User: The target is a flavodoxin-like domain-containing protein from Caproicibacterium.

Target sequence: MNIKILYMSKKNTKKVAEAMAQTLGVPAQRIEDADLLQKTKLLFLGFGIYGGNPPQKLNDFLAKLKPENIQNIVLFTTSARGKDQTAPVREKLQAQGLNVAEKTFSGKGRFLFMNSKEPGRETLEAAQRFASETVKQEQKRP

Starting binder: MSKKKIEKYVKGYEELFGDAEKYAPELPKDPKKLKKKIKEWDEEIEDIADLEGDPEFVEKLKKLYKKHVEDVIEYKKNN

Predicted structure:
Amino acid sequence: MNIKILYMSKKNTKKVAEAMAQTLGVPAQRIEDADLLQKTKLLFLGFGIYGGNPPQKLNDFLAKLKPENIQNIVLFTTSARGKDQTAPVREKLQAQGLNVAEKTFSGKGRFLFMNSKEPGRETLEAAQRFASETVKQEQKRP
Amino acid sequence: MSKKKIEKYVKGYEELFGDAEKYAPELPKDPKKLKKKIKEWDEEIEDIADLEGDPEFVEKLKKLYKKHVEDVIEYKKNN
Repeated sequence: MNIKILYMSKKNTKKVAEAMAQTLGVPAQRIEDADLLQKTKLLFLGFGIYGGNPPQKLNDFLAKLKPENIQNIVLFTTSARGKDQTAPVREKLQAQGLNVAEKTFSGKGRFLFMNSKEPGRETLEAAQRFASETVKQEQKRP
Repeated sequence: MSKKKIEKYVKGYEELFGDAEKYAPELPKDPKKLKKKIKEWDEEIEDIADLEGDPEFVEKLKKLYKKHVEDVIEYKKNN
């Protein structure tokens, strides 16, 4: 199975992506470094949520994703509150004809005075379990 | 960014920053340690500014942030 882990993050979501990469045995890469022409069965796409919103510059990258190259996308995020705030990204990808998994990973990350130790061990281990379960479910898809 | 999107993003940060009393009790009382923590926050704000890129949003974010840093410093002086 061809799996990619890509992220747009300087610290929080990068740590989550690296934890997933360790468990799945594939590298975590910045979106700037991605080879988008390589056929990918499962793409883990991670980004930080700042003030309740995805980073504005993420949109330039989303526009490059093509359904002929990517079978399924799984979103993962970190934020100060740890809430799933991926809907705008999901909607944009679906409008481009991409398949996006219903389940997402959302964890807490450090933001200034908040969550100074996040993403901590429990958060990273939860991300690893999520990643393993996601790959297991993807193996069952036609 | 449109003005509407900028207003949405700024509101999100305003809600996230909240009141100084919510977070300041856990911060160092030692002025040198507090200054070091604030410098780390300054770097985080610059990272966010880089990811967003819009000059009008960045200006508003930094105003909001500066006010919250001032509130934290004032709280620590009095507590």

Advisor: Every structure and binding outcome here comes from prediction, not measurement.

User: The binder's Trp41, in helix 2, touches target Leu112 and Phe113 and hydrogen-bonds to the Leu112 backbone. Is W41M tighter or looser than the starting template?

Advisor: Neither; predicted affinity is about the same, so the template stays. Methionine keeps the nonpolar contacts but loses the hydrogen bond. Binder Lys37 now bonds to that backbone, and binder Glu26 and Leu27 reach Phe113, which may compensate.

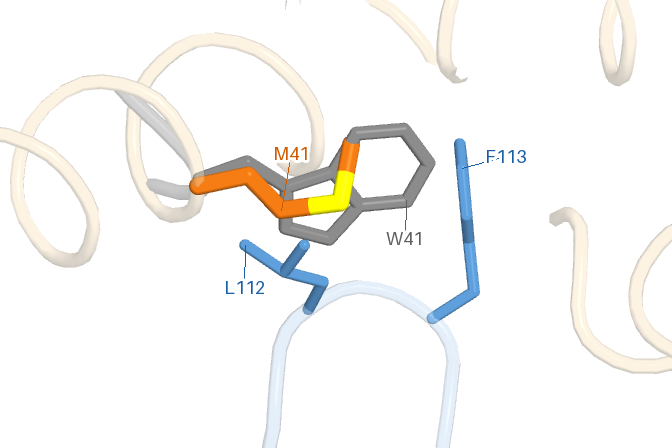
W41M beside target Leu112 and Phe113, with the old side chain gray, the new one orange and target residues blue. The close-ups each come from a single predicted structure, whose polar contacts are dashed; some don't hold up in repeat predictions, and the text doesn't count them.

User: Binder Tyr23, in helix 1, rests on target Phe113. Glu44, in helix 2, forms a salt bridge with target Arg110 and hydrogen-bonds to the Leu112 backbone. Does Y23I+E44M improve the binder?

Advisor: It appears not; predicted binding worsens, with no reliable pose. Methionine cannot reproduce glutamate's polar bonds, but either replacement could be responsible.

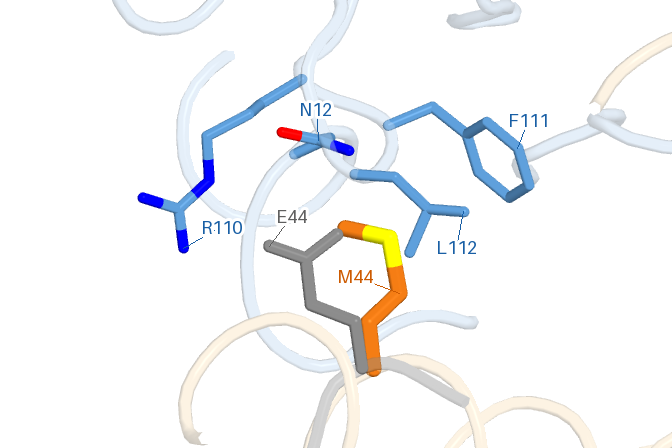
E44M with target Asn12, Arg110, Phe111 and Leu112.

User: Gly53, in a binder loop, grazes target Lys57. Should G53L keep, gain or lose binding?

Advisor: It is likely to lose binding, and its placement is uncertain. The loop may need glycine's flexibility or small size.

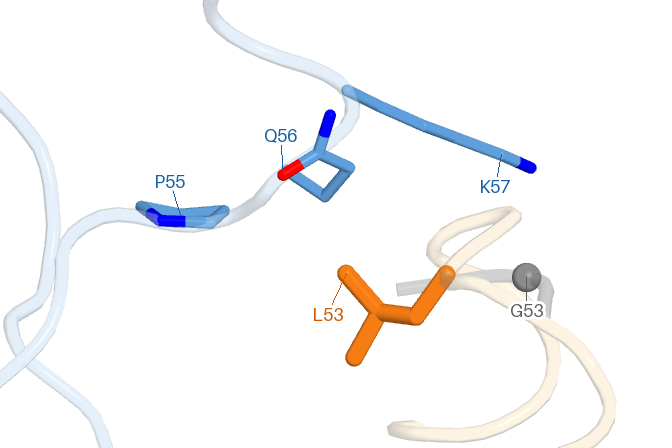
G53L, overlaid on the template's pose, near target Pro55, Gln56 and Lys57.

User: Binder Glu52 touches target Pro55 and hydrogen-bonds to the Gln56 backbone, while Tyr65, in helix 3, meets target Leu112. What does E52D+Y65P do to the complex?

Advisor: It weakens it greatly in the prediction, leaving no dependable pose. Proline probably disrupts helix 3, though the shorter aspartate may also contribute.

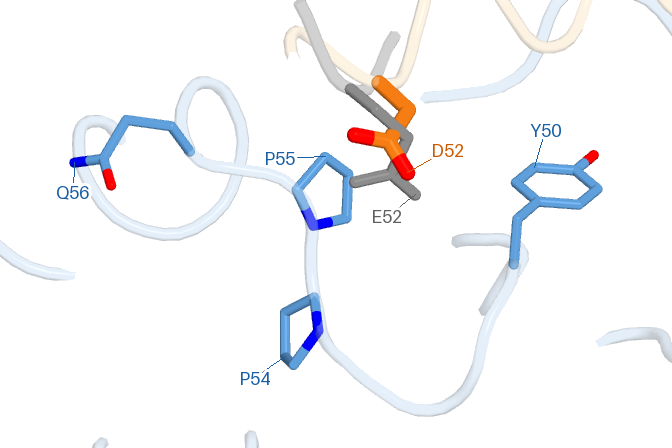
E52D with target Tyr50, Pro54, Pro55 and Gln56.

User: Binder Tyr9, in helix 1, lies against target Asn53 and hydrogen-bonds to the Pro54 backbone. Is Y9V positive, negative or null for affinity?

Advisor: Negative, by prediction. Valine only brushes target Tyr50, Gly51 and Asn53, and binder Lys5, Glu40 and Trp41 lose polar bonds too. Tyrosine's reach and hydroxyl seem to anchor this end.

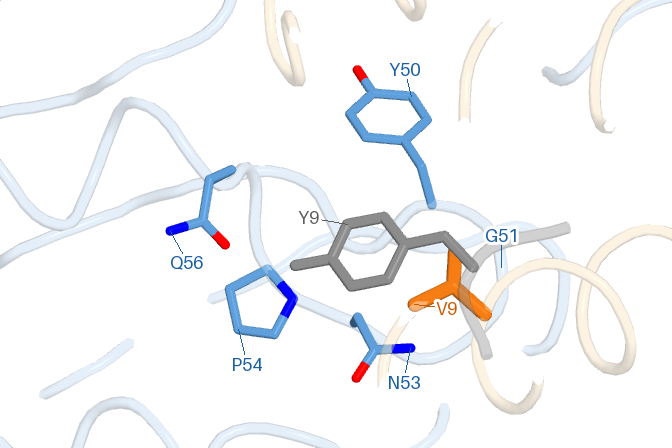
Y9V with target Tyr50, Gly51, Asn53, Pro54 and Gln56.

User: Binder Asp47, in helix 2, pairs with target Lys10, and Glu52 holds target Pro55 and Gln56. Where does D47W+E52I land relative to the template?

Advisor: On par in the model, so it is not kept. The pose shifts: tryptophan lies against target Ser9, Lys10 and Tyr50, and isoleucine also meets Tyr50. New nonpolar contact may offset the lost salt bridge and bonds to Gln56.

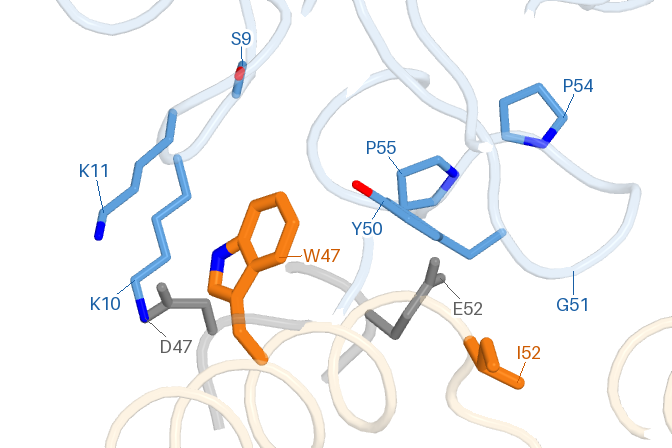
D47W+E52I with target Ser9, Lys10, Lys11, Tyr50 and Pro55.

User: Binder Gly12, in helix 1, skims target Gly51, and Tyr23 sits on target Phe113. Is G12A+Y23F tighter or looser?

Advisor: Looser, as predicted, and without a trustworthy pose. The added methyl might crowd Gly51, or position 23 might prefer a polar group; the pair cannot separate these.

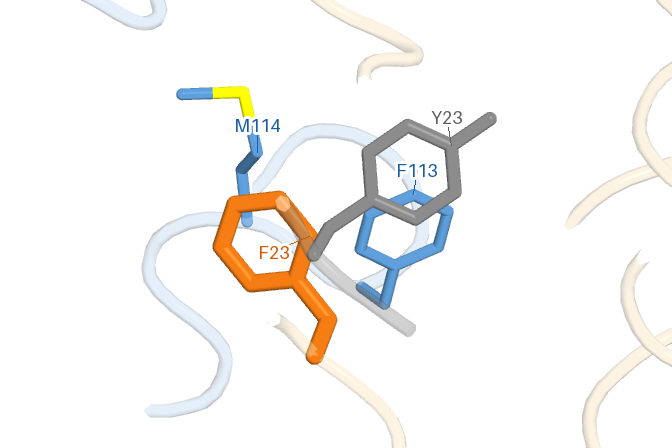
Y23F beside target Phe113 and Met114.

User: Binder Glu40, in helix 2, forms a salt bridge with target Arg110. Does Y23H+E40L, which also changes the ring against Phe113, improve things?

Advisor: It appears so: predicted binding rises sharply, and this becomes the template. Histidine still touches Phe113, while leucine has no lasting target contact. Binder Asp19 gains a salt bridge with target Arg81 and touches Met114, and binder Ala20 reaches Phe113, although Trp41 loses its hydrogen bond. Helix 1 may be seated better, but neither replacement can take sole credit.

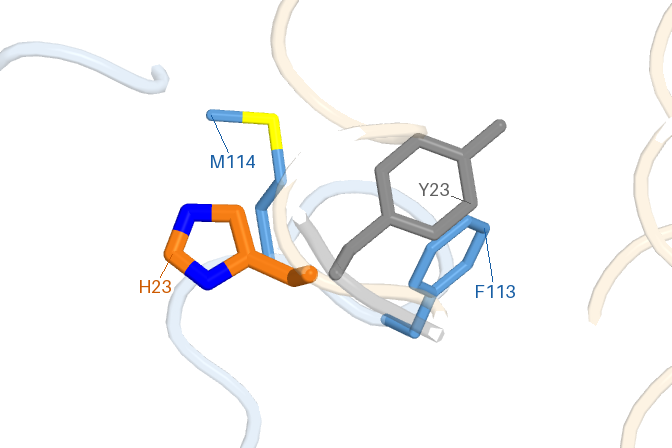
Y23H beside target Phe113 and Met114.

User: In helix 1, binder Tyr13 covers target Tyr50 and Gly51, and Ala24 just reaches target Phe113. Is Y13H+A24V expected to keep, gain or lose binding?

Advisor: It is likely to lose a great deal. Neither new residue holds a steady contact, and binder Lys5, Tyr9 and Phe17 lose interactions. Losing tyrosine's larger ring plausibly loosens the helix, though valine may share the blame.

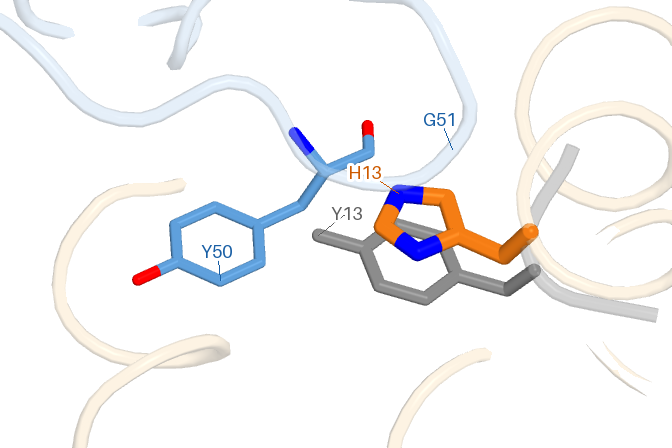
Y13H beside target Tyr50 and Gly51.

User: Binder Gly12 sits by target Gly51, and Asp47 touches target Lys10. What does G12K+D47E do to the complex's strength?

Advisor: It is predicted to weaken it severely, and no pose is convincing. A long, charged lysine in glycine's place seems more disruptive than a slightly longer acid.

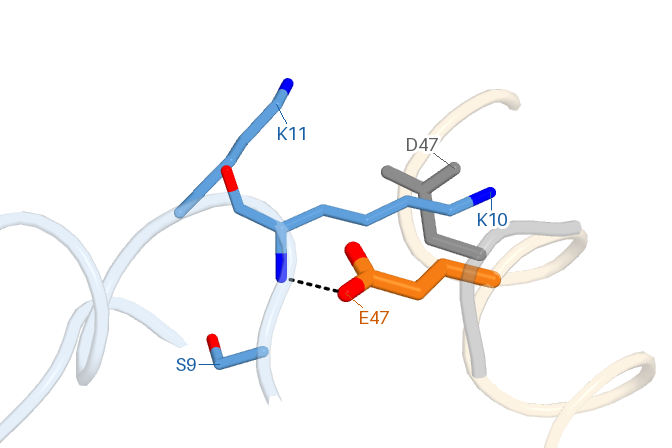
D47E with target Ser9, Lys10 and Lys11.

User: Binder Asp50, in helix 2, forms a salt bridge with target Lys10, and its backbone hydrogen-bonds to target Lys57. How does G12A+D50E rate, given Gly12's light touch on Gly51?

Advisor: Negative for predicted affinity. Alanine presses against Gly51 and glutamate keeps both bonds, but binder Ala20 and Leu51 lose contact with target Met114 and Lys10, respectively. Either added bulk could nudge the binder out of place.

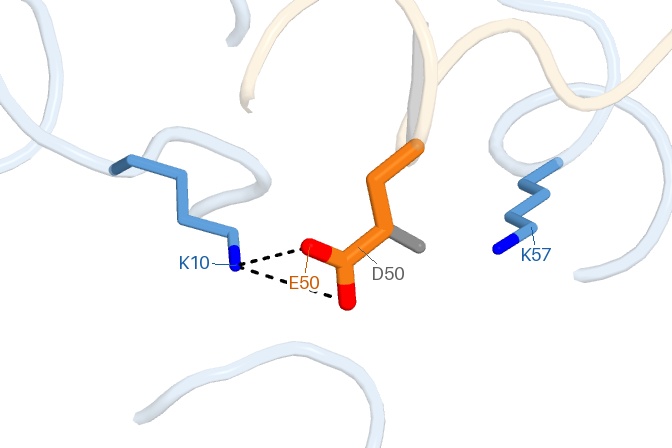
D50E with target Lys10 and Lys57.

User: Binder Ile48, in helix 2, touches target Phe111. Where does I48L+D50E land, again lengthening the acid that meets Lys10?

Advisor: Far below the template in the prediction. Leucine touches target Tyr50 and Phe111, and glutamate's bonds persist, so local contacts don't explain the drop. Despite some gains elsewhere, binder Asp19 loses target Arg81 and Met114, which may matter more.

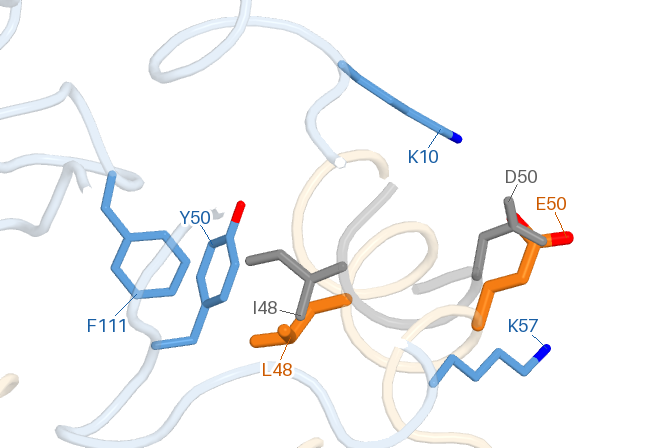
I48L+D50E with target Lys10, Tyr50, Lys57 and Phe111.

User: Binder Tyr9 holds target Asn53 and Pro54, and Trp41 leans on target Leu112 and Phe113. Is Y9K+W41S tighter or looser?

Advisor: Much looser, by prediction, with no settled pose. Removing aromatic rings from separate patches probably costs too much packing, and Tyr9 has already proved sensitive on its own.

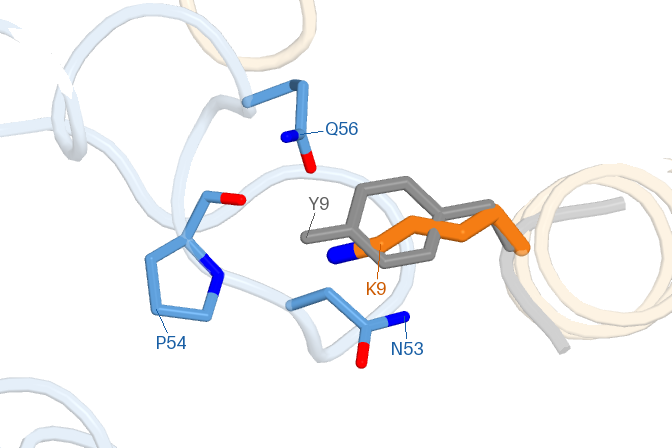
Y9K, overlaid on the template's pose, near target Asn53, Pro54 and Gln56.

User: In helix 1, binder Lys8 and Gly12 lightly touch target Asn53 and Gly51, respectively. Is K8S+G12S an improvement?

Advisor: It appears not; predicted binding falls steeply. Ser8 has no stable contact. Ser12 hydrogen-bonds to the Gly51 backbone, yet binder Leu51 and Glu52 lose their contacts with target Lys10 and Pro55. Every design replacing Gly12 fares worse, suggesting tight space, although none tests it alone.

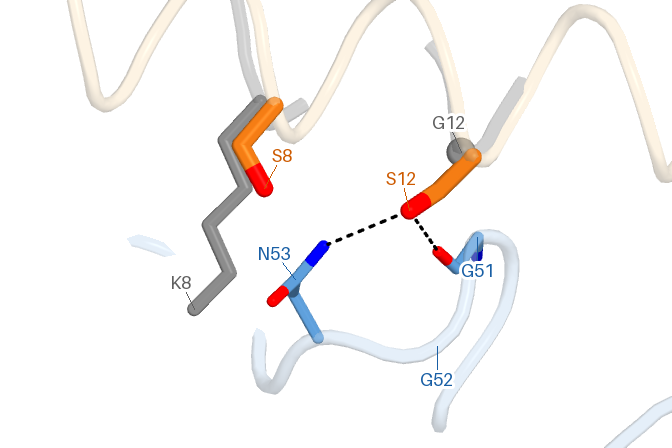
K8S+G12S with target Gly51, Gly52 and Asn53.

User: Binder Glu44 pairs with target Arg110, and both touches Leu112 and bonds to its backbone. Should E44Q keep, gain or lose binding?

Advisor: It is likely to gain substantially, and becomes the template. Glutamine hydrogen-bonds to the backbones of Arg110 and Leu112 and to the Arg110 side chain. Its amide both donates and accepts hydrogen bonds, which probably suits this loop better than a charge does.

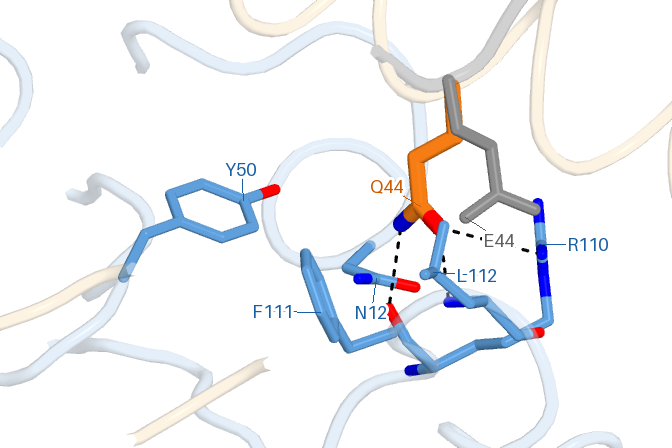
E44Q with target Asn12, Tyr50, Arg110, Phe111 and Leu112.

User: Binder Glu21, in helix 1, grazes target Phe113, and His68, in helix 3, rests against it. What does E21F+H68F do to the complex?

Advisor: It strengthens it in the model, making this the template. Phe68 contacts both Leu112 and Phe113 on the target, while Phe21 makes no persistent contact. Better coverage of that hydrophobic patch is a plausible reason, though the replacements are not tested separately.

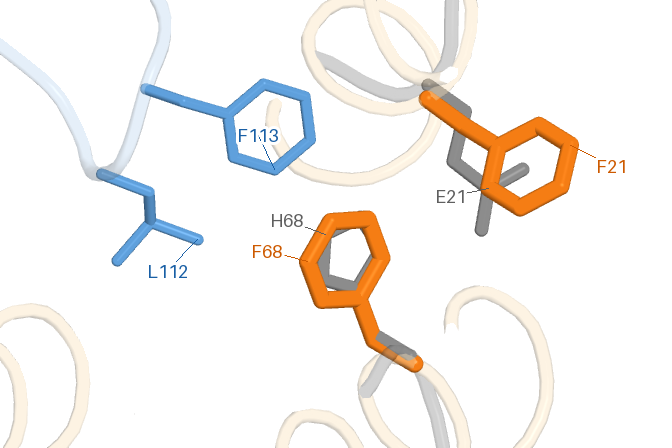
E21F+H68F with target Leu112 and Phe113.

User: Binder Ala24 brushes target Phe113, and Asp47 touches target Lys10. Is A24I+D47E positive, negative or null?

Advisor: Null for predicted affinity, so the template stands. Isoleucine still only skims Phe113, and glutamate adds a salt bridge with target Lys11, perhaps too exposed to help. This tolerance also points toward lysine as the problem in G12K+D47E.

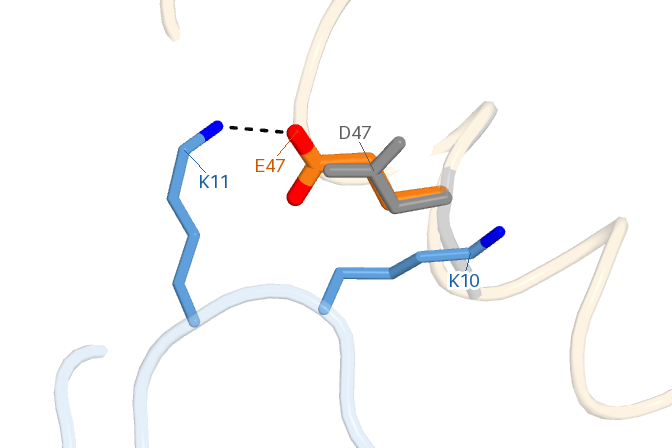
D47E with target Lys10 and Lys11.

User: Which design is best overall?

Advisor: The one carrying E21F+Y23H+E40L+E44Q+H68F, predicted to bind far better than the start, with a confidently modelled interface.

Its sequence: MSKKKIEKYVKGYEELFGDAFKHAPELPKDPKKLKKKIKLWDEQIEDIADLEGDPEFVEKLKKLYKKFVEDVIEYKKNN

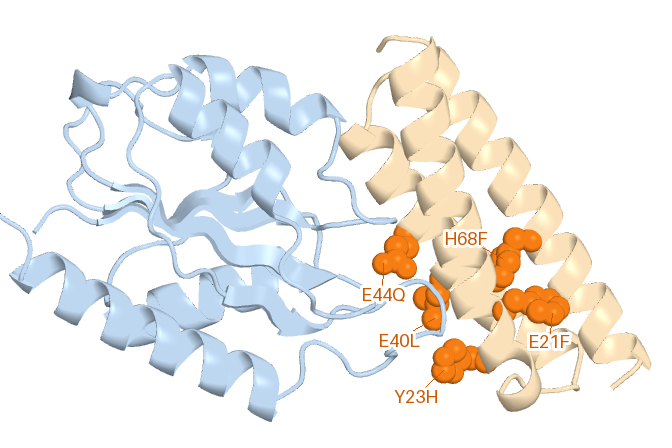
The final complex, with the target pale blue, the binder pale orange and side chains that differ from the start as orange spheres.

User: What does this target want from a binder?

Advisor: The predictions favor hydrophobic cover for target Phe111, Leu112 and Phe113, supplied by binder Phe17, Trp41, Ile45, Ile48, Tyr65 and Phe68, with His23 at the edge. Methionine also serves at 41. They favor a neutral amide at binder position 44, facing the target's Arg110 and Leu112 backbone, and tyrosines at 9 and 13 against the target loop from Tyr50 to Pro54. Acids at binder positions 19 and 50 meet target Arg81, and Lys10 and Lys57, respectively, while position 47 is more forgiving.

They disfavor leucine at binder position 53 and removing Tyr9's ring. On evidence from paired replacements, they also disfavor any side chain at 12, histidine at 13, glutamate at 50 and proline in helix 3.